# Side-chain swaps in a minibinder against DNA-damage-inducible protein I

Target, DNA-damage-inducible protein I from Enterobacterales: MRVEITLTKTAPLPAGAIEALRHELEKRIHKIYPDTPIQVRYASANSLTVMGAGKDDKDRISEILQETWESADDWFTAE

Starting binder, 79 residues: MSRLERAKETAKRYAKKGREGSFGPFYIVYNFATAELNYYIKYGGLSKRDLKYAKEALQILDKALPYVLKADAEEAANN

Predicted structure:
């Protein structure tokens, strides 16, 4: 299983945000799927791809992803 | 409340805080939530109700973005 997220530069991300997001997702996803590669990078569109996962695993990944962005105030601190 | 109804309410919360000066967290939510919500709209098998909530959450974020960018630029110009 592999999770890839691409983000546009339309809304400028603060310094360190890409790595902070990747790190937070890694922490949450690795509690259930410890070997899952997680990539977050810039591209031309905001997209999510979950590869090599069955329906139930995709649903669980989706729940983790939503909880992660909904709690951005908790894990991301802007300086 | 359903997961997608919660996503809409959370989008409202970040949009409000973004206009009030929480710029970085809004940019993270805008980009990451857009990626995830578009994935659900395309591949999630959503009910009509949940599809409506997902689209409304995206609309809330899209409508807020220019105001948050303007407020951010104005704060930078004053400092």
């Amino acid at each position: 299983m592999r999770v890839e997220i691409t983000l546009t530069k339309t809304a400028p991300l603060p310094a360190g945000a890409i790595e902070a997001l990747r790190h937070e997702l890694e922490k949450r996803i690795h509690k259930i799927y410890p070997d899952t590669p997680i990539q977050v990078r810039y591209a031309s569109a905001n997209s999510l791809t979950v590869m090599g996962a069955g329906k139930d695993d995709k649903d669980r990944i989706s729940e983790i992803l939503q909880e992660t962005w909904e709690s951005a105030d908790d894990w991301f601190t802007a300086e | 409340m359903s997961r997608l109804e919660r996503a809409k309410e959370t989008a409202k919360r970040y949009a409000k805080k973004g206009r009030e000066g929480s710029f970085g967290p809004f940019y993270i939510v805008y980009n990451f939530a857009t990626a995830e919500l578009n994935y659900y709209i395309k591949y999630g098998g959503l009910s009509k109700r949940d599809l409506k909530y997902a689209k409304e959450a995206l609309q809330i974020l899209d409508k807020a973005l220019p105001y948050v960018l303007k407020a951010d630029a104005e704060e930078a110009a004053n400092n």

The target site has a nonpolar center around Ile5, Leu21, Leu65 and Trp69, bordered by acidic Glu70 and Asp73 and by loops carrying Ala11, Pro12 and Asn46. The binder lays its second helix across the center, its first along the acidic edge and its third against target Ala11 and Pro12.

All structures and outcomes here come from computation, with no affinity measured. Each step is compared with the template, the best design up to that point.

## Step 1: Asn31 to leucine, Asn38 to tyrosine

Problem: What do leucine in place of Asn31 and tyrosine in place of Asn38 do to the binder?

Solution: Predicted affinity falls sharply, and no reliable binding arrangement emerges. In the template, Asn31 hydrogen-bonds to target Asn46 and the Ala11 backbone, while Asn38 only grazes the target. Leucine's side chain cannot make those bonds, a plausible cost, but either swap could be responsible.

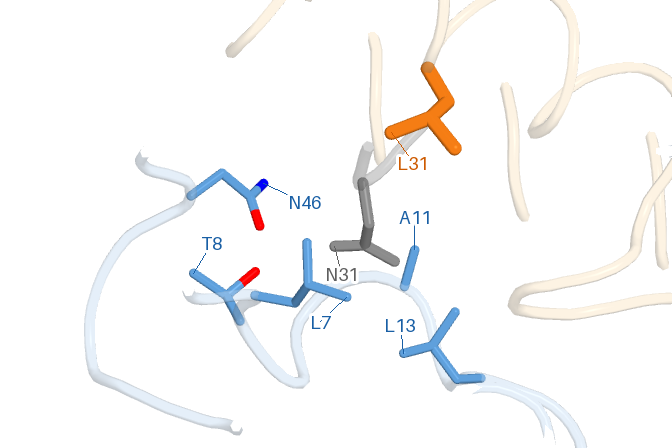
Leucine in place of Asn31, overlaid on the template's pose near target Ala11 and Asn46, with the old side chain gray, the new orange and target residues blue. Each close-up shows one of several predicted models, with close polar atoms joined by dashes; the description keeps to bonds found in a majority of the models.

## Step 2: Glu36 to tryptophan

Problem: How does tryptophan in place of Glu36 fare in the binder's second helix?

Solution: It ranks better and becomes the template. Glutamate hydrogen-bonds to target Trp69 and the Gln66 backbone. Tryptophan bonds to target Ser62 instead, keeps the packing against Leu65 and Gln66, and extends it to Trp69. Its broad ring probably suits this partly nonpolar surface.

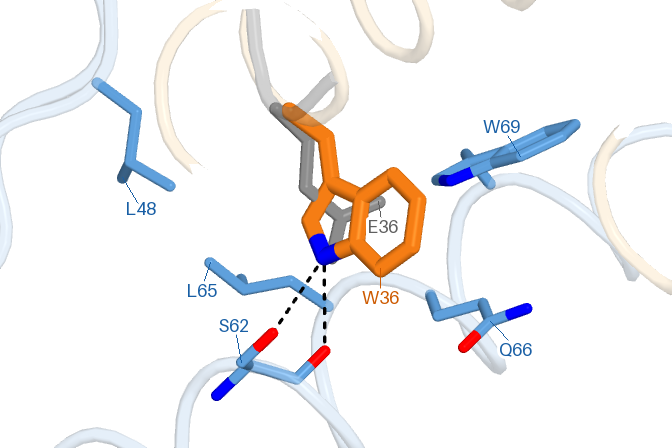
Tryptophan in place of Glu36, beside target Ser62, Leu65, Gln66 and Trp69.

## Step 3: Arg13 to alanine

Problem: What follows from alanine in place of Arg13 in the binder's first helix?

Solution: The ranking hardly moves, so the template stays. Arginine's salt bridge to target Asp73 and hydrogen bond to the Glu70 backbone disappear, and alanine makes no lasting contact. Competition from water may leave such bonds with little net value.

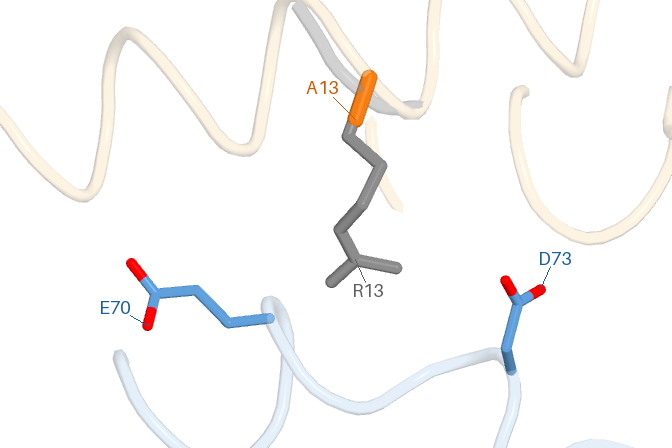
Alanine in place of Arg13, near target Glu70 and Asp73.

## Step 4: Ala7 to lysine

Problem: What does lysine in place of Ala7 do in the same helix?

Solution: This variant is expected to be a much weaker binder and is dropped. Alanine rests against target Trp69, whereas lysine forms a salt bridge with Glu70. The binder shifts and its Arg3 loses contacts, suggesting too little room for a long side chain.

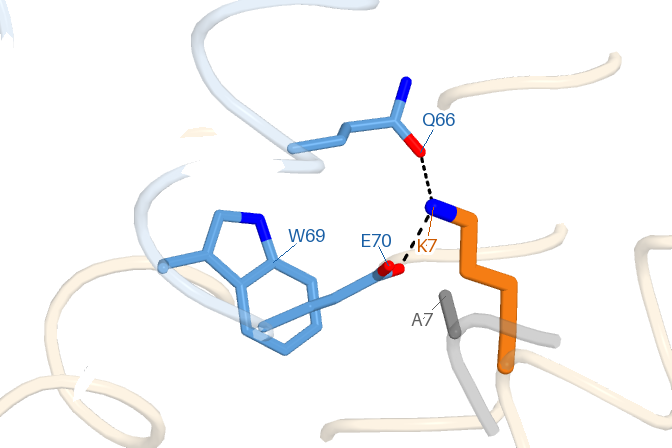
Lysine in place of Ala7, beside target Gln66, Trp69 and Glu70.

## Step 5: Arg6 to histidine

Problem: How does the binder respond to histidine in place of Arg6?

Solution: Predicted affinity holds steady, and arginine stays. A hydrogen bond replaces the salt bridge to target Glu70, so a full positive charge seems unnecessary here.

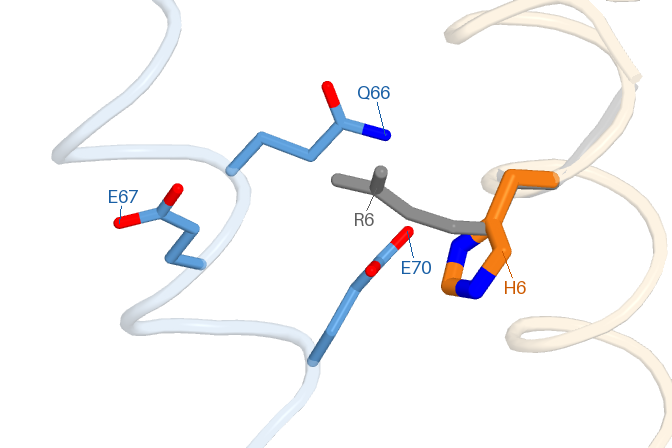
Histidine in place of Arg6, near target Gln66, Glu67 and Glu70.

## Step 6: Phe32 to aspartate

Problem: What happens with aspartate in place of Phe32, midway along the binder's second helix?

Solution: The design ranks far worse and is set aside. Phenylalanine nestles among target Ile5, Leu21, Leu25, Leu65, Thr68 and Trp69, of which aspartate reaches only Leu21 and Trp69. Lost packing and a charge buried in an oily pocket probably both contribute.

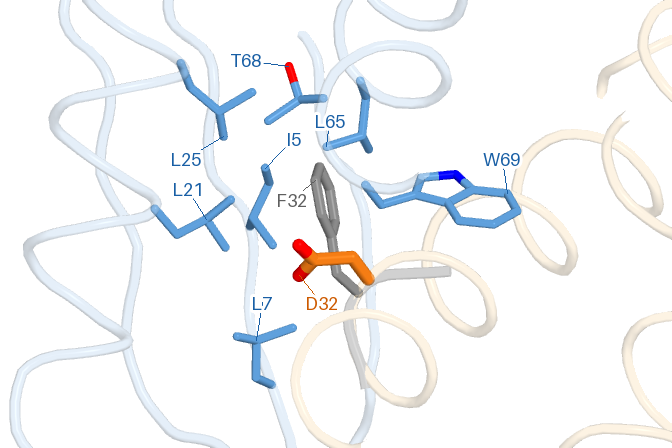
Aspartate in place of Phe32, among target Ile5, Leu21, Leu65 and Trp69.

## Step 7: Tyr39 to isoleucine

Problem: Where does a binder with isoleucine in place of Tyr39 rank?

Solution: It ranks worse, so tyrosine remains. Both side chains lie against target Leu48, but binder Asn31 loses its hydrogen bonds to target Thr8 and Asn46. The cost may therefore arise indirectly, elsewhere along the helix.

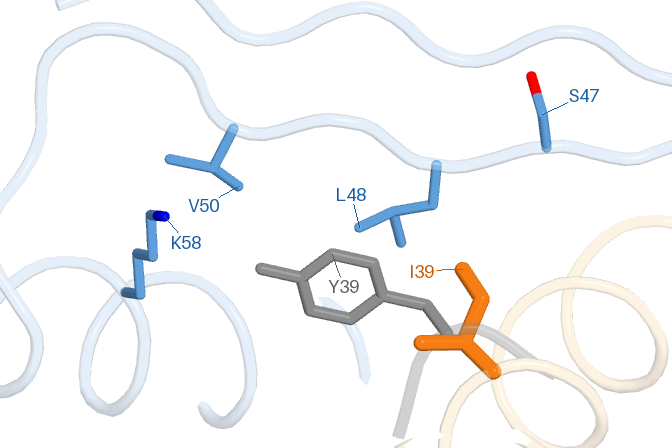
Isoleucine in place of Tyr39, near target Leu48 and Val50.

## Step 8: Pro25 to leucine

Problem: What comes of leucine in place of Pro25, early in the binder's second helix?

Solution: Predicted affinity rises, and the swap joins the template. Proline only brushes target Asp73, while leucine settles against Ala72, Asp73 and Phe76. Its longer reach likely extends the nonpolar interface. Binder Asn38 also gains a hydrogen bond to the target's Asn46 backbone.

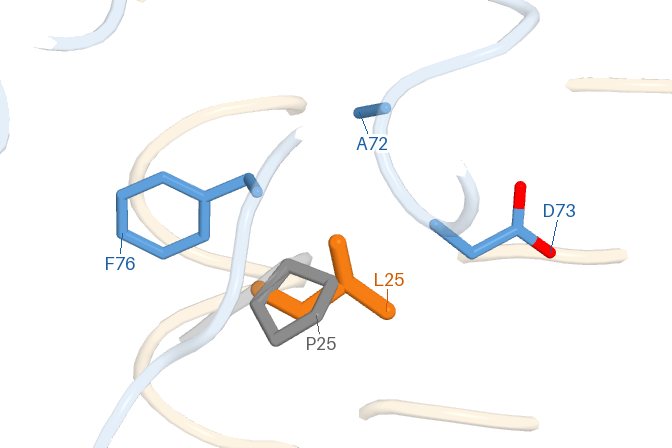
Leucine in place of Pro25, beside target Ala72, Asp73 and Phe76.

## Step 9: Asn38 to leucine

Problem: How does leucine in place of Asn38 affect the binder?

Solution: It ranks about level, and the template is unchanged. Leucine gives up the hydrogen bond to the target's Asn46 backbone and scarcely reaches that residue, suggesting the bond adds little.

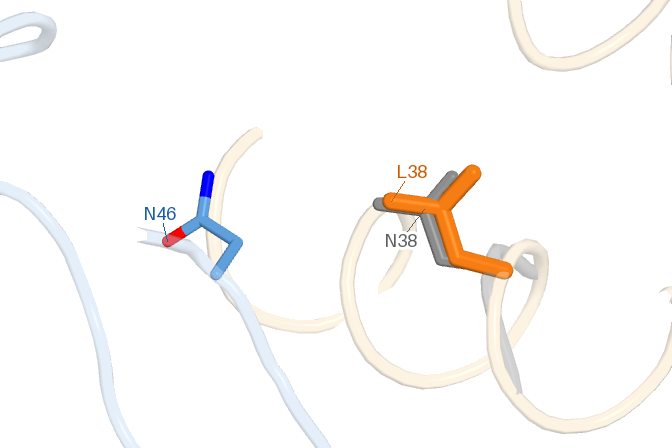
Leucine in place of Asn38, near target Asn46.

## Step 10: Ile28 to leucine, Tyr40 to methionine

Problem: What if the binder carries leucine in place of Ile28 and methionine in place of Tyr40?

Solution: It is expected to be a stronger binder, and both swaps enter the template. Leu28 trades target Ala17 for Leu21 while keeping Leu13, Trp75 and Phe76. Binder position 40 skims target Ser62 before and after. A better fit at 28 is plausible, but neither swap is tested alone.

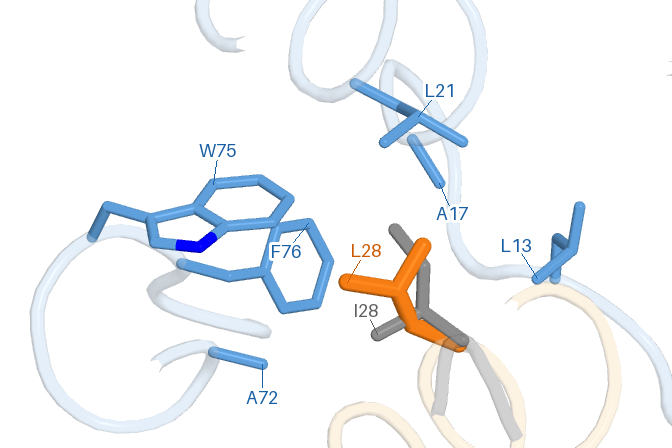
Leucine in place of Ile28, among target Leu13, Ala17, Leu21, Trp75 and Phe76.

## Step 11: Leu28 to tyrosine, Thr34 to histidine

Problem: How does the binder fare with tyrosine in place of Leu28 and histidine in place of Thr34?

Solution: It ranks far worse, and neither swap is kept. In the template, Leu28 occupies a nonpolar pocket and Thr34 lies against target Asn46. Either larger replacement could crowd the interface, but the modelled complex is too uncertain to show how.

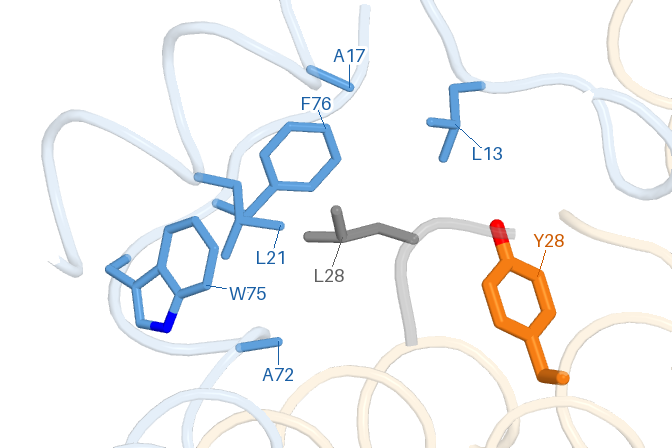
Tyrosine in place of Leu28, overlaid on the template's pose near target Leu13, Leu21, Trp75 and Phe76.

## Step 12: Arg3 to valine, Arg6 to glutamate

Problem: What do valine in place of Arg3 and glutamate in place of Arg6 do in the binder's first helix?

Solution: Predicted affinity is little changed, and both arginines stay. Valine loses side-chain bonds to target Ser62 and Gln66, though its backbone still bonds to Gln66. Glutamate turns the salt bridge with target Glu70 into a meeting of like charges. These contacts do not explain the even result.

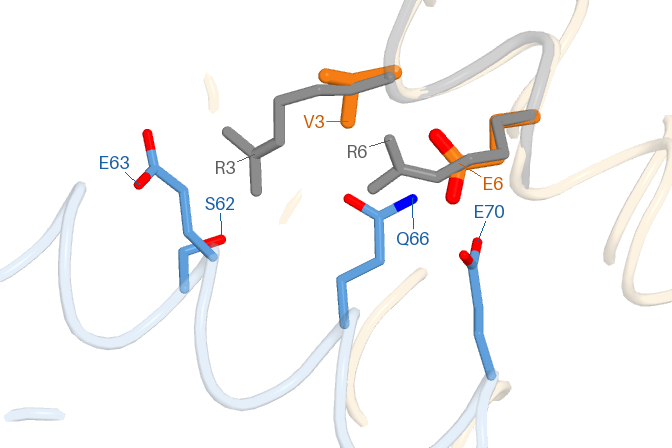
Valine in place of Arg3 and glutamate in place of Arg6, near target Ser62, Gln66 and Glu70.

## Step 13: Thr10 to serine, Phe32 to leucine

Problem: Where do serine in place of Thr10 and leucine in place of Phe32 leave the binder?

Solution: It ranks alongside the template, which stays. Serine keeps contact with target Trp69 and Glu70 and adds a hydrogen bond to the latter. Leucine loses target Thr68 but retains Ile5, Leu21, Leu65 and Trp69. A sizeable nonpolar group may suffice at 32, although serine could be offsetting a loss.

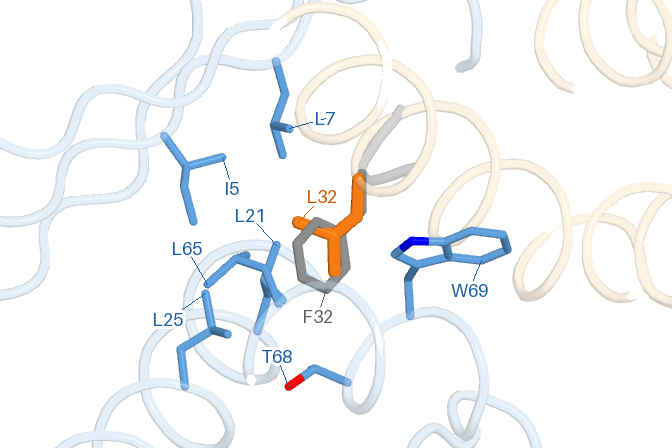
Leucine in place of Phe32, among target Ile5, Leu21, Leu65 and Trp69.

## Step 14: Thr34 to tyrosine, Asn38 to leucine

Problem: What happens to the binder with tyrosine in place of Thr34 and leucine in place of Asn38?

Solution: Predicted affinity falls steeply, and the pair is discarded. Both original residues contact target Asn46, and the variant cannot be placed with confidence. Since Leu38 alone is neutral on an earlier template, suspicion falls on tyrosine's bulk at 34.

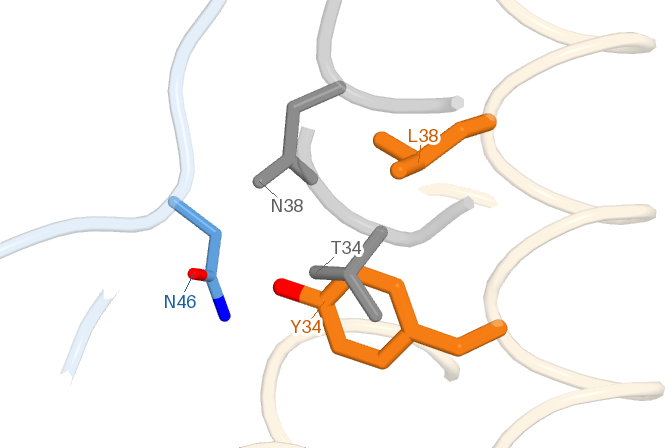
Tyrosine in place of Thr34 and leucine in place of Asn38, overlaid on the template's pose near target Asn46.

## Step 15: Phe32 to valine, Ala35 to leucine

Problem: How do valine in place of Phe32 and leucine in place of Ala35 affect the binder?

Solution: A much weaker binder is expected, so the template stands. Valine keeps only target Leu21 and Trp69. Leucine adds target Ile5 and Leu7 to alanine's contacts with Asn46 and Ser47. An underfilled pocket at 32, crowding at 35, or both could account for the drop.

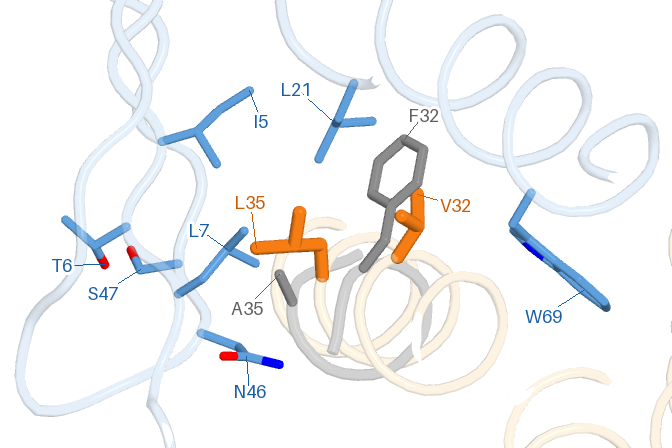
Valine in place of Phe32 and leucine in place of Ala35, near target Ile5, Leu21, Asn46 and Trp69.

## Step 16: Arg6 to leucine

Problem: What does leucine in place of Arg6 mean for the binder?

Solution: The ranking is much the same, and the swap is not adopted. Leucine touches target Glu70 without arginine's salt bridge. Taken with histidine and glutamate, this suggests that charge matters little here.

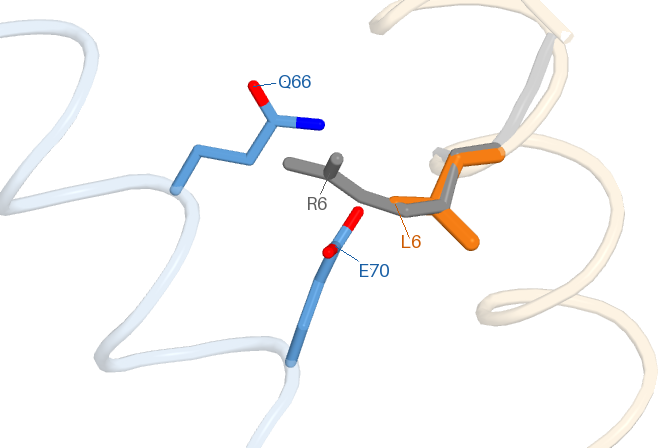
Leucine in place of Arg6, near target Gln66 and Glu70.

## Step 17: Arg3 to serine, Leu69 to threonine

Problem: What follows from serine in place of Arg3 and, in the binder's third helix, threonine in place of Leu69?

Solution: Predicted affinity barely changes, leaving the template as it is. Serine keeps only its backbone's bond to target Gln66, and threonine loses most of leucine's contact with target Pro12. Both positions appear peripheral, though new hydrogen bonds from binder Arg6 and Thr10 may compensate.

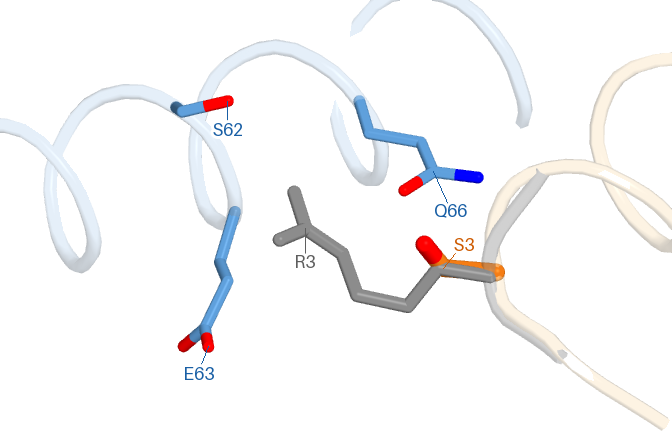
Serine in place of Arg3, near target Ser62, Glu63 and Gln66.

## Step 18: Tyr30 to arginine

Problem: How does arginine in place of Tyr30 fare in the binder's second helix?

Solution: The two designs rank about equally, and tyrosine stays. Its ring leans on target Ala11, whereas arginine only skirts Thr8, Thr10, Ala11 and Asn46. That packing seems dispensable.

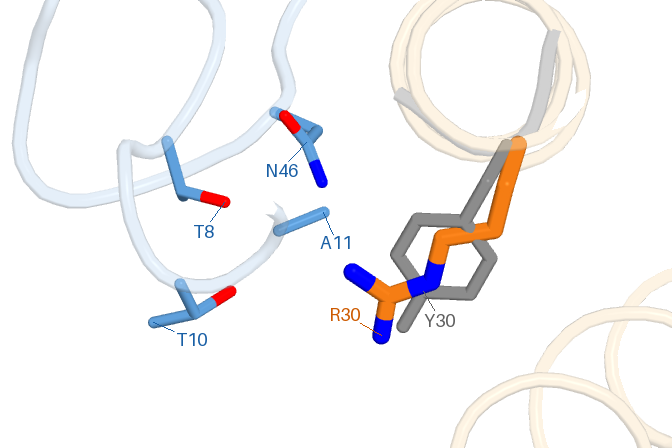
Arginine in place of Tyr30, near target Thr8, Thr10, Ala11 and Asn46.

## The final design

The best design is the template from step 10, which ranks far better than the start. It carries leucine in place of both Pro25 and Ile28, tryptophan in place of Glu36 and methionine in place of Tyr40.

Final binder: MSRLERAKETAKRYAKKGREGSFGLFYLVYNFATAWLNYMIKYGGLSKRDLKYAKEALQILDKALPYVLKADAEEAANN

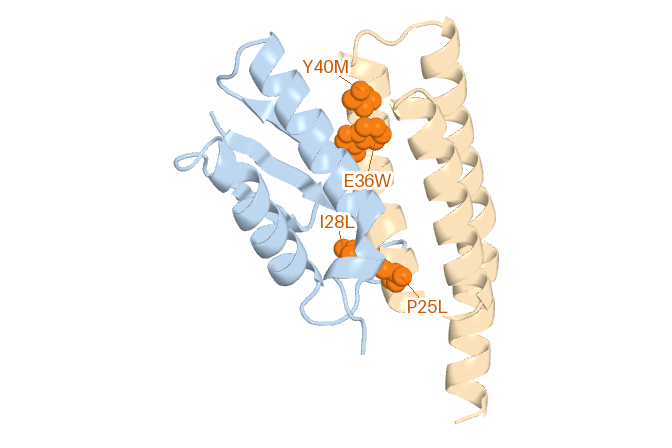
The final complex, with the target pale blue, the binder pale orange and side chains that differ from the start as orange spheres.

## What this target wants from a binder

The predictions favor well-fitted nonpolar side chains along the binder's second helix: leucine at 25 and 28 toward target Ala72, Trp75 and Phe76, phenylalanine or perhaps leucine at 32 in the central pocket, and tryptophan at 36 against target Leu65 and Trp69. Leu28 shares its evidence with Met40. At binder position 39, tyrosine is preferred to isoleucine.

They also favor keeping binder Ala7 small. Less certainly, since the evidence comes from paired swaps, they support a hydrogen-bonding Asn31 and compact Thr34 and Ala35 beside target Asn46. Binder positions 3, 6, 13, 30 and 38 tolerate some change, and the salt bridges from 6 and 13 each appear optional. The swaps to avoid are a charge at 32, a long side chain at 7 and, probably, a small residue at 32 or bulky rings at 28 and 34.